Reading an interface: a 72-residue minibinder on a phage terminase small subunit

The most distinctive feature of this site is a phenylalanine on a target helix, an aromatic ring that both interface helices of the binder reach. The target is a P27 family phage terminase small subunit from Microbacteriaceae, possibly one domain of it. Small subunits of this kind help recognize viral DNA for packaging. Structures and outcomes alike are computed, not measured: the effect of each change is inferred from how a structure-prediction model rates the interface.

Target sequence: MAQKRKAPPGLSAAAQKVWRETLQVYDLDEHEYPTLEAACRELTLVARIEDVLKDSKLIVRGSMGQEVANPLLAEVRQHRAAYIAFMKALRLPEGEQAEESPRTEAARKAAQARWNRGA
Starting binder sequence: DEEEEDLRAYAKFARALVRNFRKFKNEDEAREFLKRLAEENGNPDPYSSEEERLEALVKSLFAGRGRRRRRR

The phenylalanine is the target's Phe86. In the starting model, the binder's Ala14 and Val18 on helix 1 and Leu57 on helix 3 pack against it. Around this greasy center lies a ring of charge: binder Glu50 pairs with target Arg41, binder Arg53 with target Glu37, and binder Arg69 with target Glu32. The starting design is the first working design, and each design below is compared with the working design of its moment.

Design 1 makes two changes in the binder, A11V on helix 1 and S60R on helix 3. Together they are predicted to be strongly deleterious, so the starting design stays the working design. Ala11 only grazes the target, but the Ser60 side chain hydrogen-bonds to Thr35 and to the backbone of His31 and Thr35, and it rests on Pro34. The variant has no reliably placed interface to compare. A likely reason is size, since arginine is far bulkier than the serine that fits here.

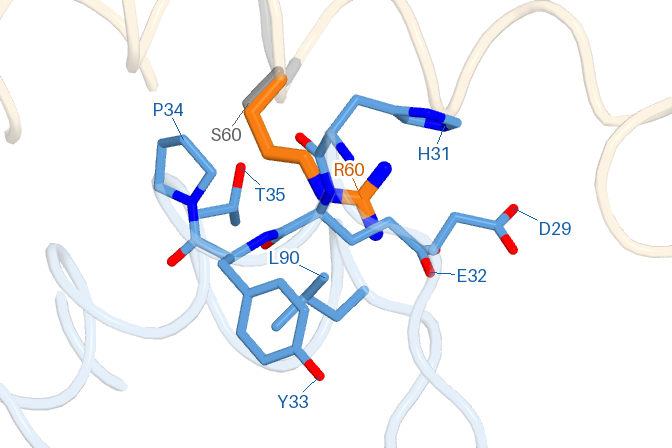
S60R, with the old side chain in gray, the new one in orange and target residues including His31, Pro34 and Thr35 in blue, the variant laid onto the earlier design's pose. Dashes in these pictures mark polar contacts in a single prediction; some don't hold up in repeat predictions, and the text doesn't count them.

Design 2 combines R22H on helix 1 with R53E and L57V on helix 3. The set is computed to be strongly unfavorable, and the working design is unchanged. Arg22 has no steady contact to lose. Arg53 pairs with target Glu37, and Leu57 packs on Thr35, Ala38 and Phe86. The model no longer docks the variant with confidence. R53E probably hurts by setting a negative charge opposite Glu37, though the three changes are not separated.

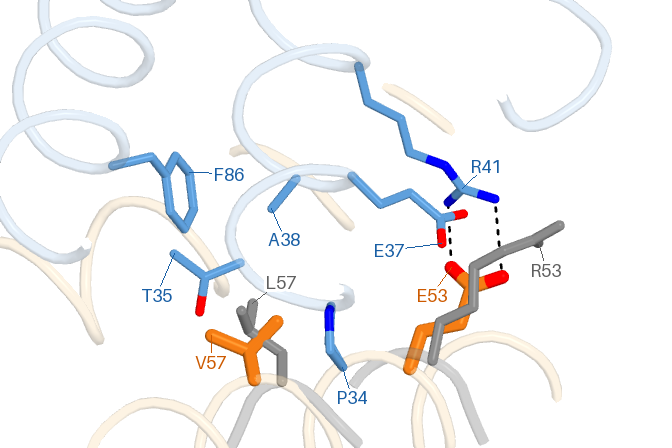
L57V and R53E, shown with target residues including Glu37, Ala38, Arg41 and Phe86.

Design 3 places S60K and R67E on helix 3. This pair, too, is predicted to be strongly deleterious, and the starting design is kept. Ser60 again stands to lose its hydrogen bonds around His31 and Thr35, while the backbone of Arg67 hydrogen-bonds to target Arg91. No trustworthy new contacts emerge. Lysine, like arginine, is long and charged where a small polar side chain sits, which may be the problem.

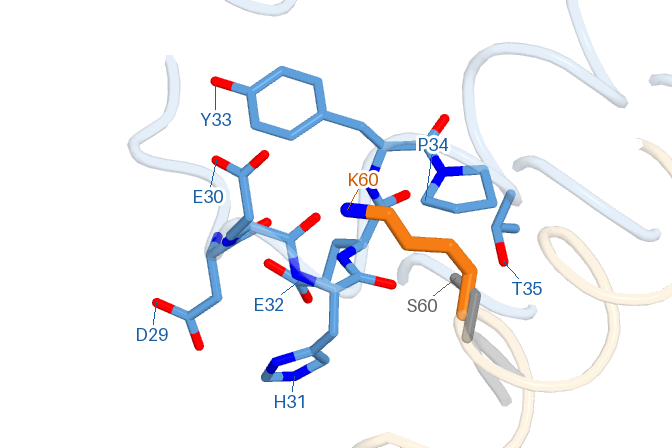
S60K near target residues including His31, Pro34 and Thr35, the variant laid onto the earlier design's pose.

Design 4 carries K12A and V18L on helix 1 and R71Q in the C-terminal tail. The combination is predicted to be neutral, and it is not carried forward. Position 12 touches nothing steadily before or after. Leu18 packs on Ala85 and Phe86 just as Val18 does, as expected when one greasy side chain replaces another. Gln71 leaves Val25 and Tyr26 for Glu94, and neighboring Arg69 and Arg72 lose some contacts, with no net effect predicted.

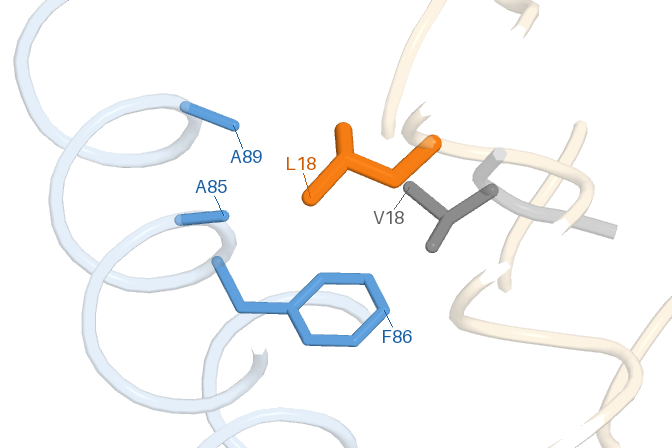
V18L beside target residues Ala85, Phe86 and Ala89.

Design 5 tests V18W on helix 1 with G66D on helix 3. It is computed to be unfavorable, and the working design stands. Trp18 keeps Ala85 and Phe86 and adds Ala89, while Asp66, like Gly66, has no steady contact. Arg67 even gains a salt bridge with target Glu32, but Arg15 no longer packs on Ala82 and Arg71 leaves Val25. The contacts alone do not settle the matter; tryptophan's bulk may cost more than its extra contact returns.

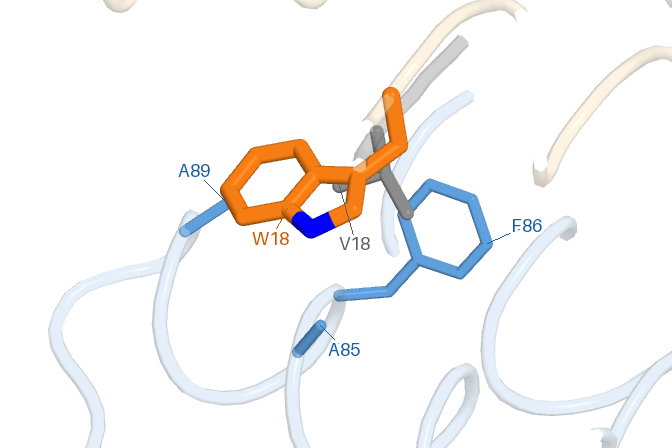
V18W beside target residues Ala85, Phe86 and Ala89.

Design 6 brings together R15E on helix 1 and E50L and R67K on helix 3. The prediction is strongly deleterious, and nothing is carried forward. Arg15 hydrogen-bonds to target Gln78 and packs on Ala82, Glu50 forms a salt bridge with target Arg41, and the Arg67 backbone hydrogen-bonds to Arg91. The new pose is too uncertain to read. One plausible cost is the Glu50–Arg41 pair, which an uncharged leucine cannot replace.

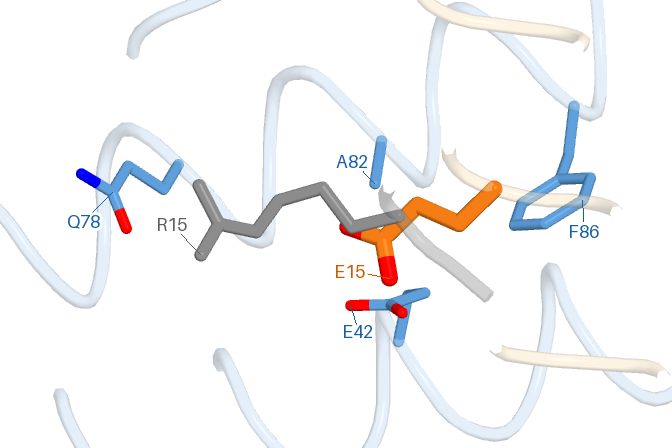
R15E near target residues Glu42, Gln78, Ala82 and Phe86.

Design 7 changes two helix 1 residues, E4L and R15Q. The pair is predicted to be strongly beneficial, and it becomes the new working design. Glu4 merely brushes target Arg48, whereas Leu4 packs on it. Arg15 gives up Gln78, and Gln15 instead hydrogen-bonds to Glu42 and His79 while packing on Glu42 and Ala82. A neutral polar side chain seems to suit this mixed patch, but the two changes arrive together and neither can claim the gain.

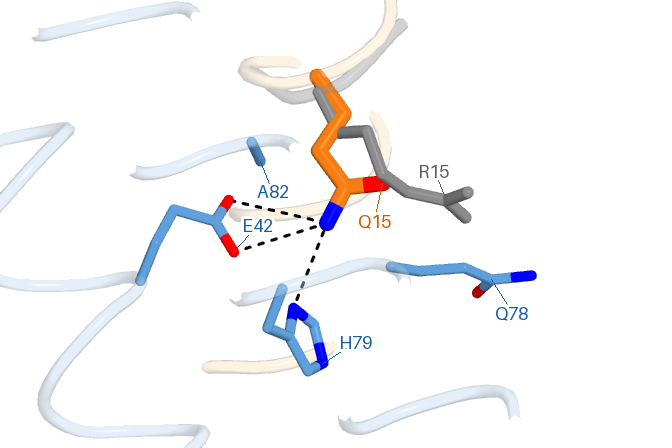
R15Q with target residues Glu42, Gln78, His79 and Ala82.

Design 8 introduces R8P on helix 1 and R68Y on helix 3. These are computed to be strongly unfavorable, so design 7 remains the working design. Arg8 holds a salt bridge with target Glu75; Arg68 hardly meets Arg91. The variant's placement is unreliable. Proline is the likelier culprit, because it both removes the charge and disrupts helical backbone hydrogen bonding.

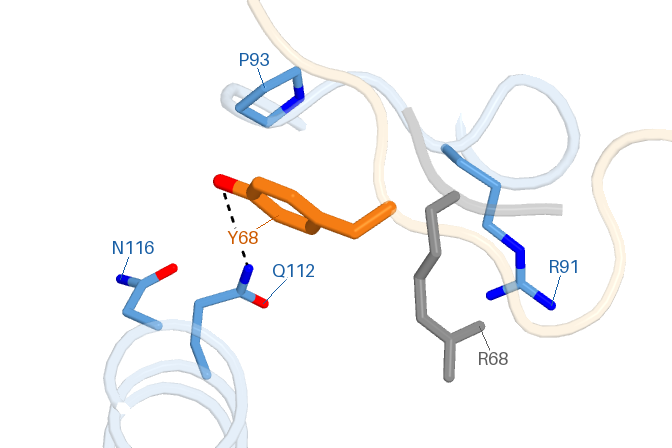
R68Y with target residues Arg91, Pro93, Gln112 and Asn116.

Design 9 returns position 15 to arginine with Q15R and adds V18L, both on helix 1, plus G64S on helix 3. The outcome is predicted to be deleterious, and the working design is retained. Arg15 loses the hydrogen bonds to Glu42 and His79 and packs only on Gln78. Leu18 keeps Ala85 and Phe86, and Ser64 drops Gly64's faint touch on His31. The lost hydrogen bonds offer a reasonable explanation, though not an isolated one.

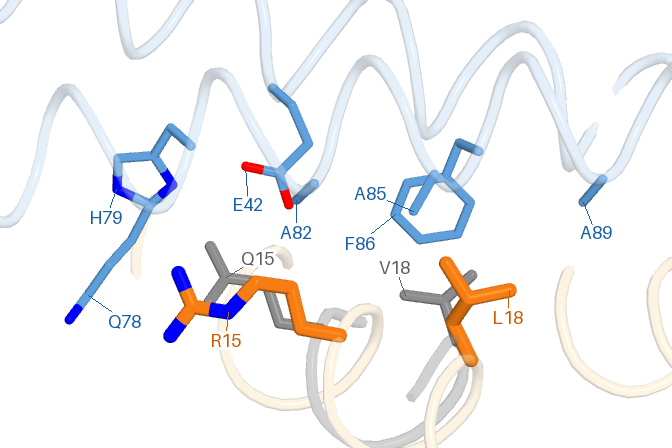
Q15R and V18L among target residues including Glu42, Gln78, His79 and Phe86.

Design 10 pairs E3W on helix 1 with L61V on helix 3. The model computes a strongly unfavorable effect, and the pair is dropped. Glu3 forms a salt bridge with target Arg48, while Leu61 has only marginal contact with Thr35 and Ala89. The binder can no longer be placed dependably. Tryptophan carries no charge to answer Arg48, which may explain part of the loss.

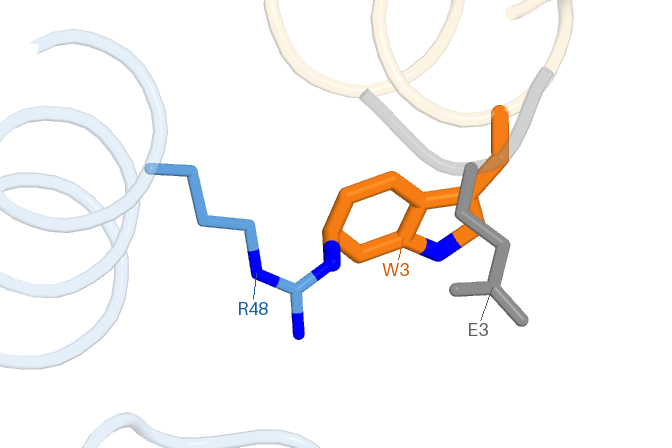
E3W next to target residue Arg48.

Design 11 joins L7M on helix 1, R67A on helix 3 and R71K in the tail. They are predicted to be strongly deleterious together, leaving the working design as it is. Leu7 packs on target Leu45, Arg71 on Val25 and Tyr26, and Arg67 lies near the like-charged Arg91. With no dependable pose for the variant, these old contacts do not explain so large a loss, particularly as L7M and R71K are mild substitutions.

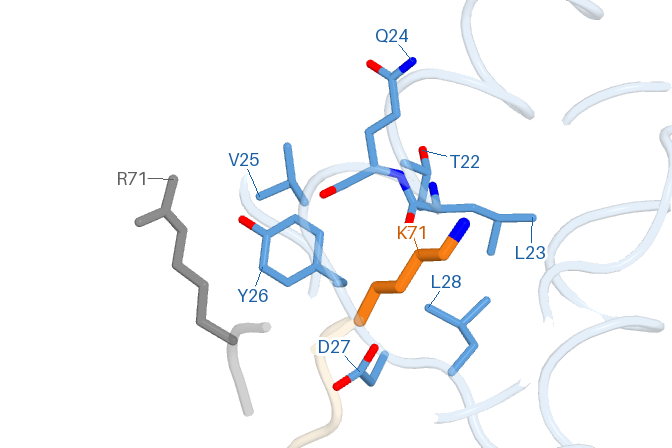
R71K near target residues including Val25, Tyr26 and Asp27, the variant laid onto the earlier design's pose.

Design 12 applies L4Q on helix 1, R69V on helix 3 and R72K in the tail. The three are computed to be strongly unfavorable, and none is kept. Gln4 still packs on Arg48, and Lys72 keeps most of its tail contacts. Val69 touches more residues than Arg69 did but cannot form its salt bridge with target Glu32; Glu3 also loses its pair with Arg48. Loss of charge pairing is the simplest inference.

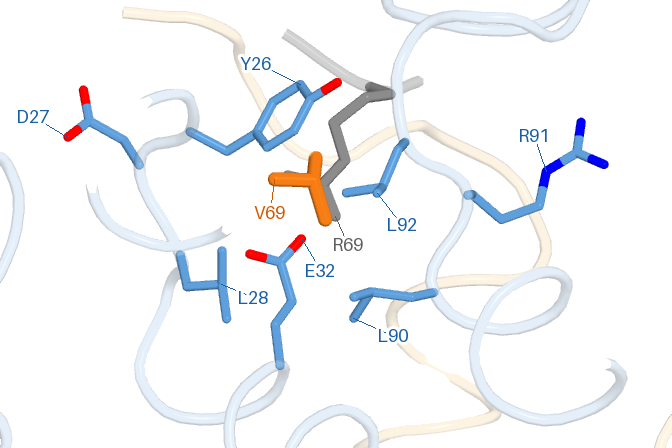
R69V among target residues including Tyr26, Glu32, Leu90 and Arg91.

Design 13 makes L61A on helix 3 and R72V in the tail. It is predicted to be strongly deleterious, and the working design holds. Leu61 makes only light contact with Thr35 and Ala89. Arg72 packs on Tyr26 and Asp27, and its side chain hydrogen-bonds to the backbone of Gln24. No confident arrangement replaces these. Leu61's slight contacts do not account for the result, and nothing here divides the blame between the two changes.

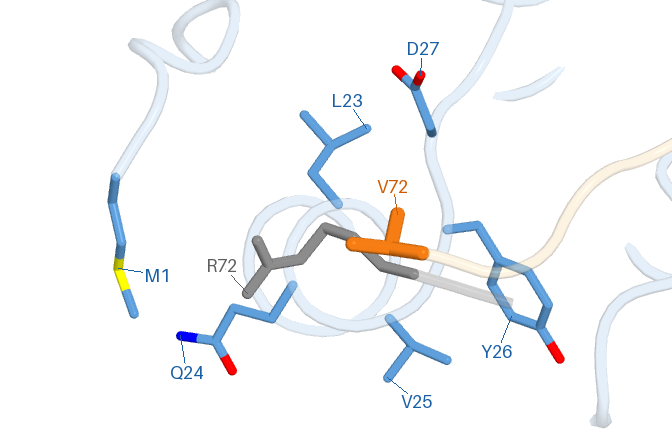
R72V near target residues including Gln24, Val25, Tyr26 and Asp27.

Design 14 tries Q15V on helix 1, R69Y on helix 3 and R71E in the tail. As a group they are predicted to be deleterious and are set aside. Val15 keeps Ala82 but loses the hydrogen bonds to Glu42 and His79. Tyr69 gives up the Glu32 salt bridge and only skims Arg91 and Leu92, while Glu71 still packs on Tyr26. Lost polar and charged partners plausibly outweigh a new contact between Leu61 and Phe86.

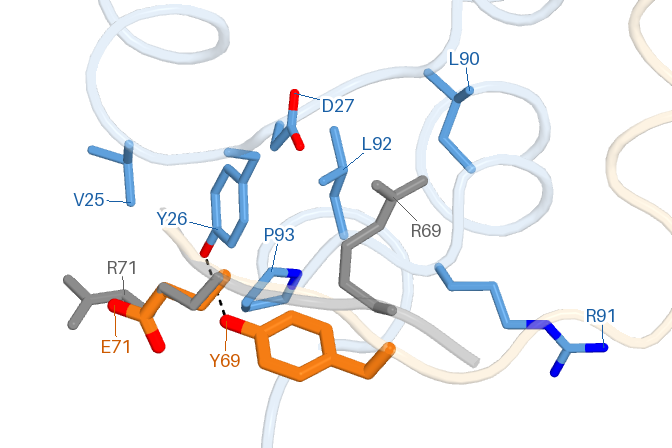
R69Y and R71E near target residues including Tyr26, Leu90 and Arg91.

Design 15 contains two helix 1 changes, R8K and V18Y. Their combined effect is computed to be unfavorable, so the working design does not move. Tyr18 still packs on Ala85 and Phe86. Lys8 keeps the positive charge, yet its contact with target Glu75 is now marginal rather than a salt bridge. That weakened pairing may matter, but a cost from the larger Tyr18 cannot be excluded.

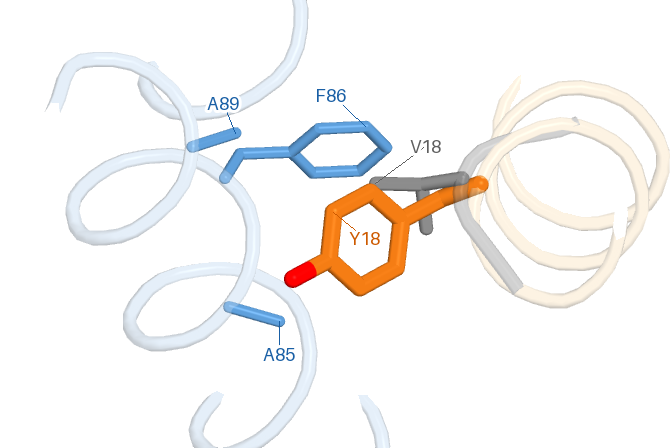
V18Y beside target residues Ala85, Phe86 and Ala89, with the old binder laid onto the new pose.

Design 16 puts Y10K on helix 1 and R68L and R69E on helix 3. The prediction is strongly deleterious, and the working design survives again. Lys10 still packs on target Arg41 but now brings a like charge to it. Leu68 and Glu69 have no steady contacts, so the salt bridge with Glu32 is gone. Unfavorable charge at positions 10 and 69 is a sensible inference for the set.

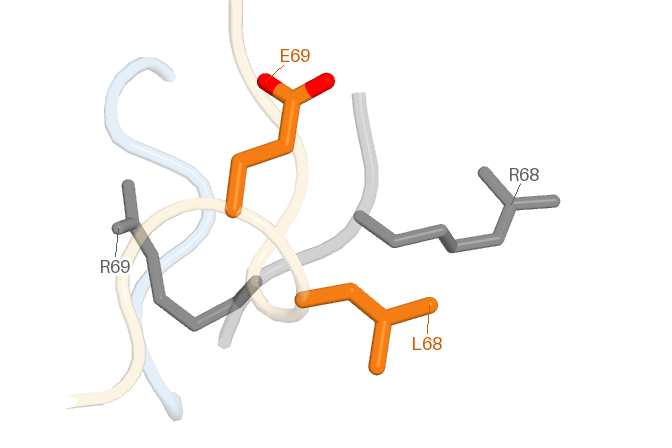
R69E and R68L, with the old binder laid onto the new pose and no target residue close enough to be drawn.

Design 17 assembles S60H and R69Y on helix 3 with R72E in the tail. This set is computed to be strongly unfavorable and is not adopted. At stake are Ser60's hydrogen bonds around His31 and Thr35, Arg69's salt bridge with Glu32, and Arg72's contacts with Tyr26 and Asp27. The variant yields no dependable pose. Histidine is again larger than serine, consistent with a tight fit at position 60.

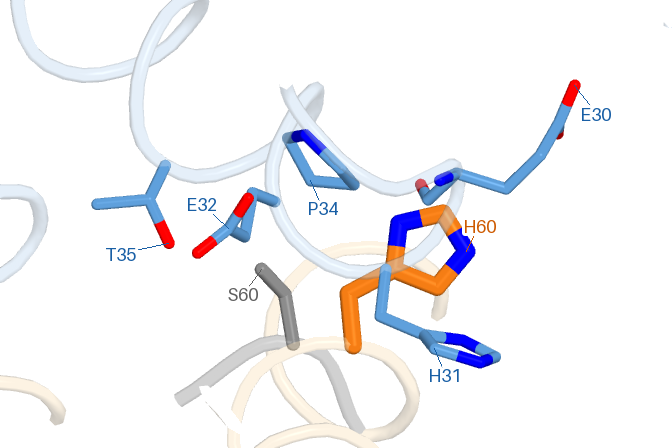
S60H near target residues including His31, Pro34 and Thr35.

Design 18 combines V18L on helix 1, P44S in a loop and G64I on helix 3. The set is predicted to be beneficial and becomes the working design. Leu18 retains Ala85 and Phe86, and position 44 has no steady contact either way. Gly64 scarcely meets His31, whereas Ile64 packs on Glu32, Thr35, Leu90 and Arg91. That added greasy surface is the clearest candidate for the gain, though G64I is never tested alone.

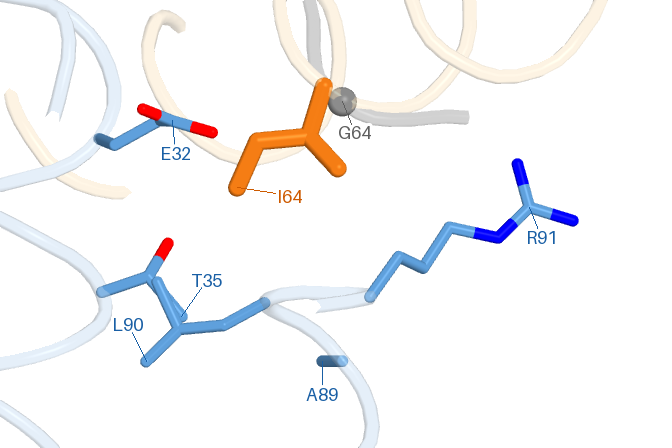
G64I among target residues Glu32, Thr35, Ala89, Leu90 and Arg91.

Design 18 is the overall best, computed to be strongly favorable relative to the start. It carries E4L, R15Q, V18L, P44S and G64I.

Final binder sequence: DEELEDLRAYAKFAQALLRNFRKFKNEDEAREFLKRLAEENGNSDPYSSEEERLEALVKSLFAIRGRRRRRR

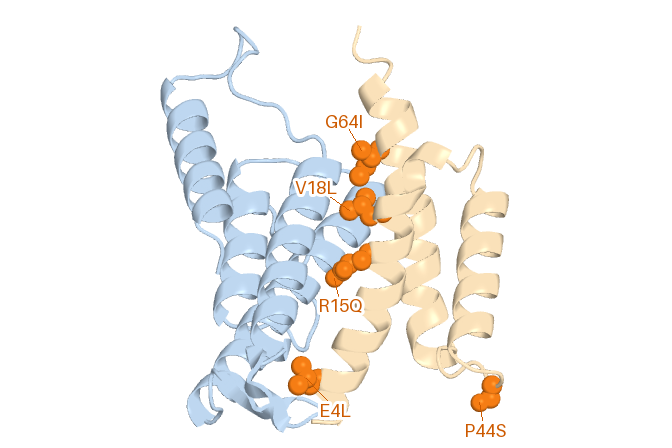
The whole final complex, with the target in pale blue, the binder in pale orange and the side chains that differ from the start as orange spheres.

What does this target want from a binder? The predictions favor a greasy center ringed by matched charges. Around target Phe86, the final model uses Ala14, Leu18 and Leu57. Position 18 accepts valine or leucine, although leucine appears in neutral, deleterious and beneficial sets; tryptophan and tyrosine appear only in deleterious ones. Ile64 extends the packing toward Leu90 and Arg91.

At the rim, binder Glu3 and Glu50 answer target Arg48 and Arg41, while binder Arg8 and Arg53 answer Glu75 and Glu37. Removing or reversing these charges occurs only in unfavorable sets, and even R8K weakens its pair. Position 15 appears to prefer glutamine, which can hydrogen-bond to Glu42, Gln78 and His79; arginine, valine and glutamate all fare worse in combination. Position 60 favors small, polar serine, since every set with arginine, lysine or histidine there is strongly deleterious. Arg69 is also best left alone: valine, tyrosine and glutamate each appear in losing sets.

The predictions therefore advise against bulk at position 60, proline within helix 1 and charges that face their own kind. Most changes were tested in company, so these remain preferences to check one at a time, and whether any of these designs really binds is unknown.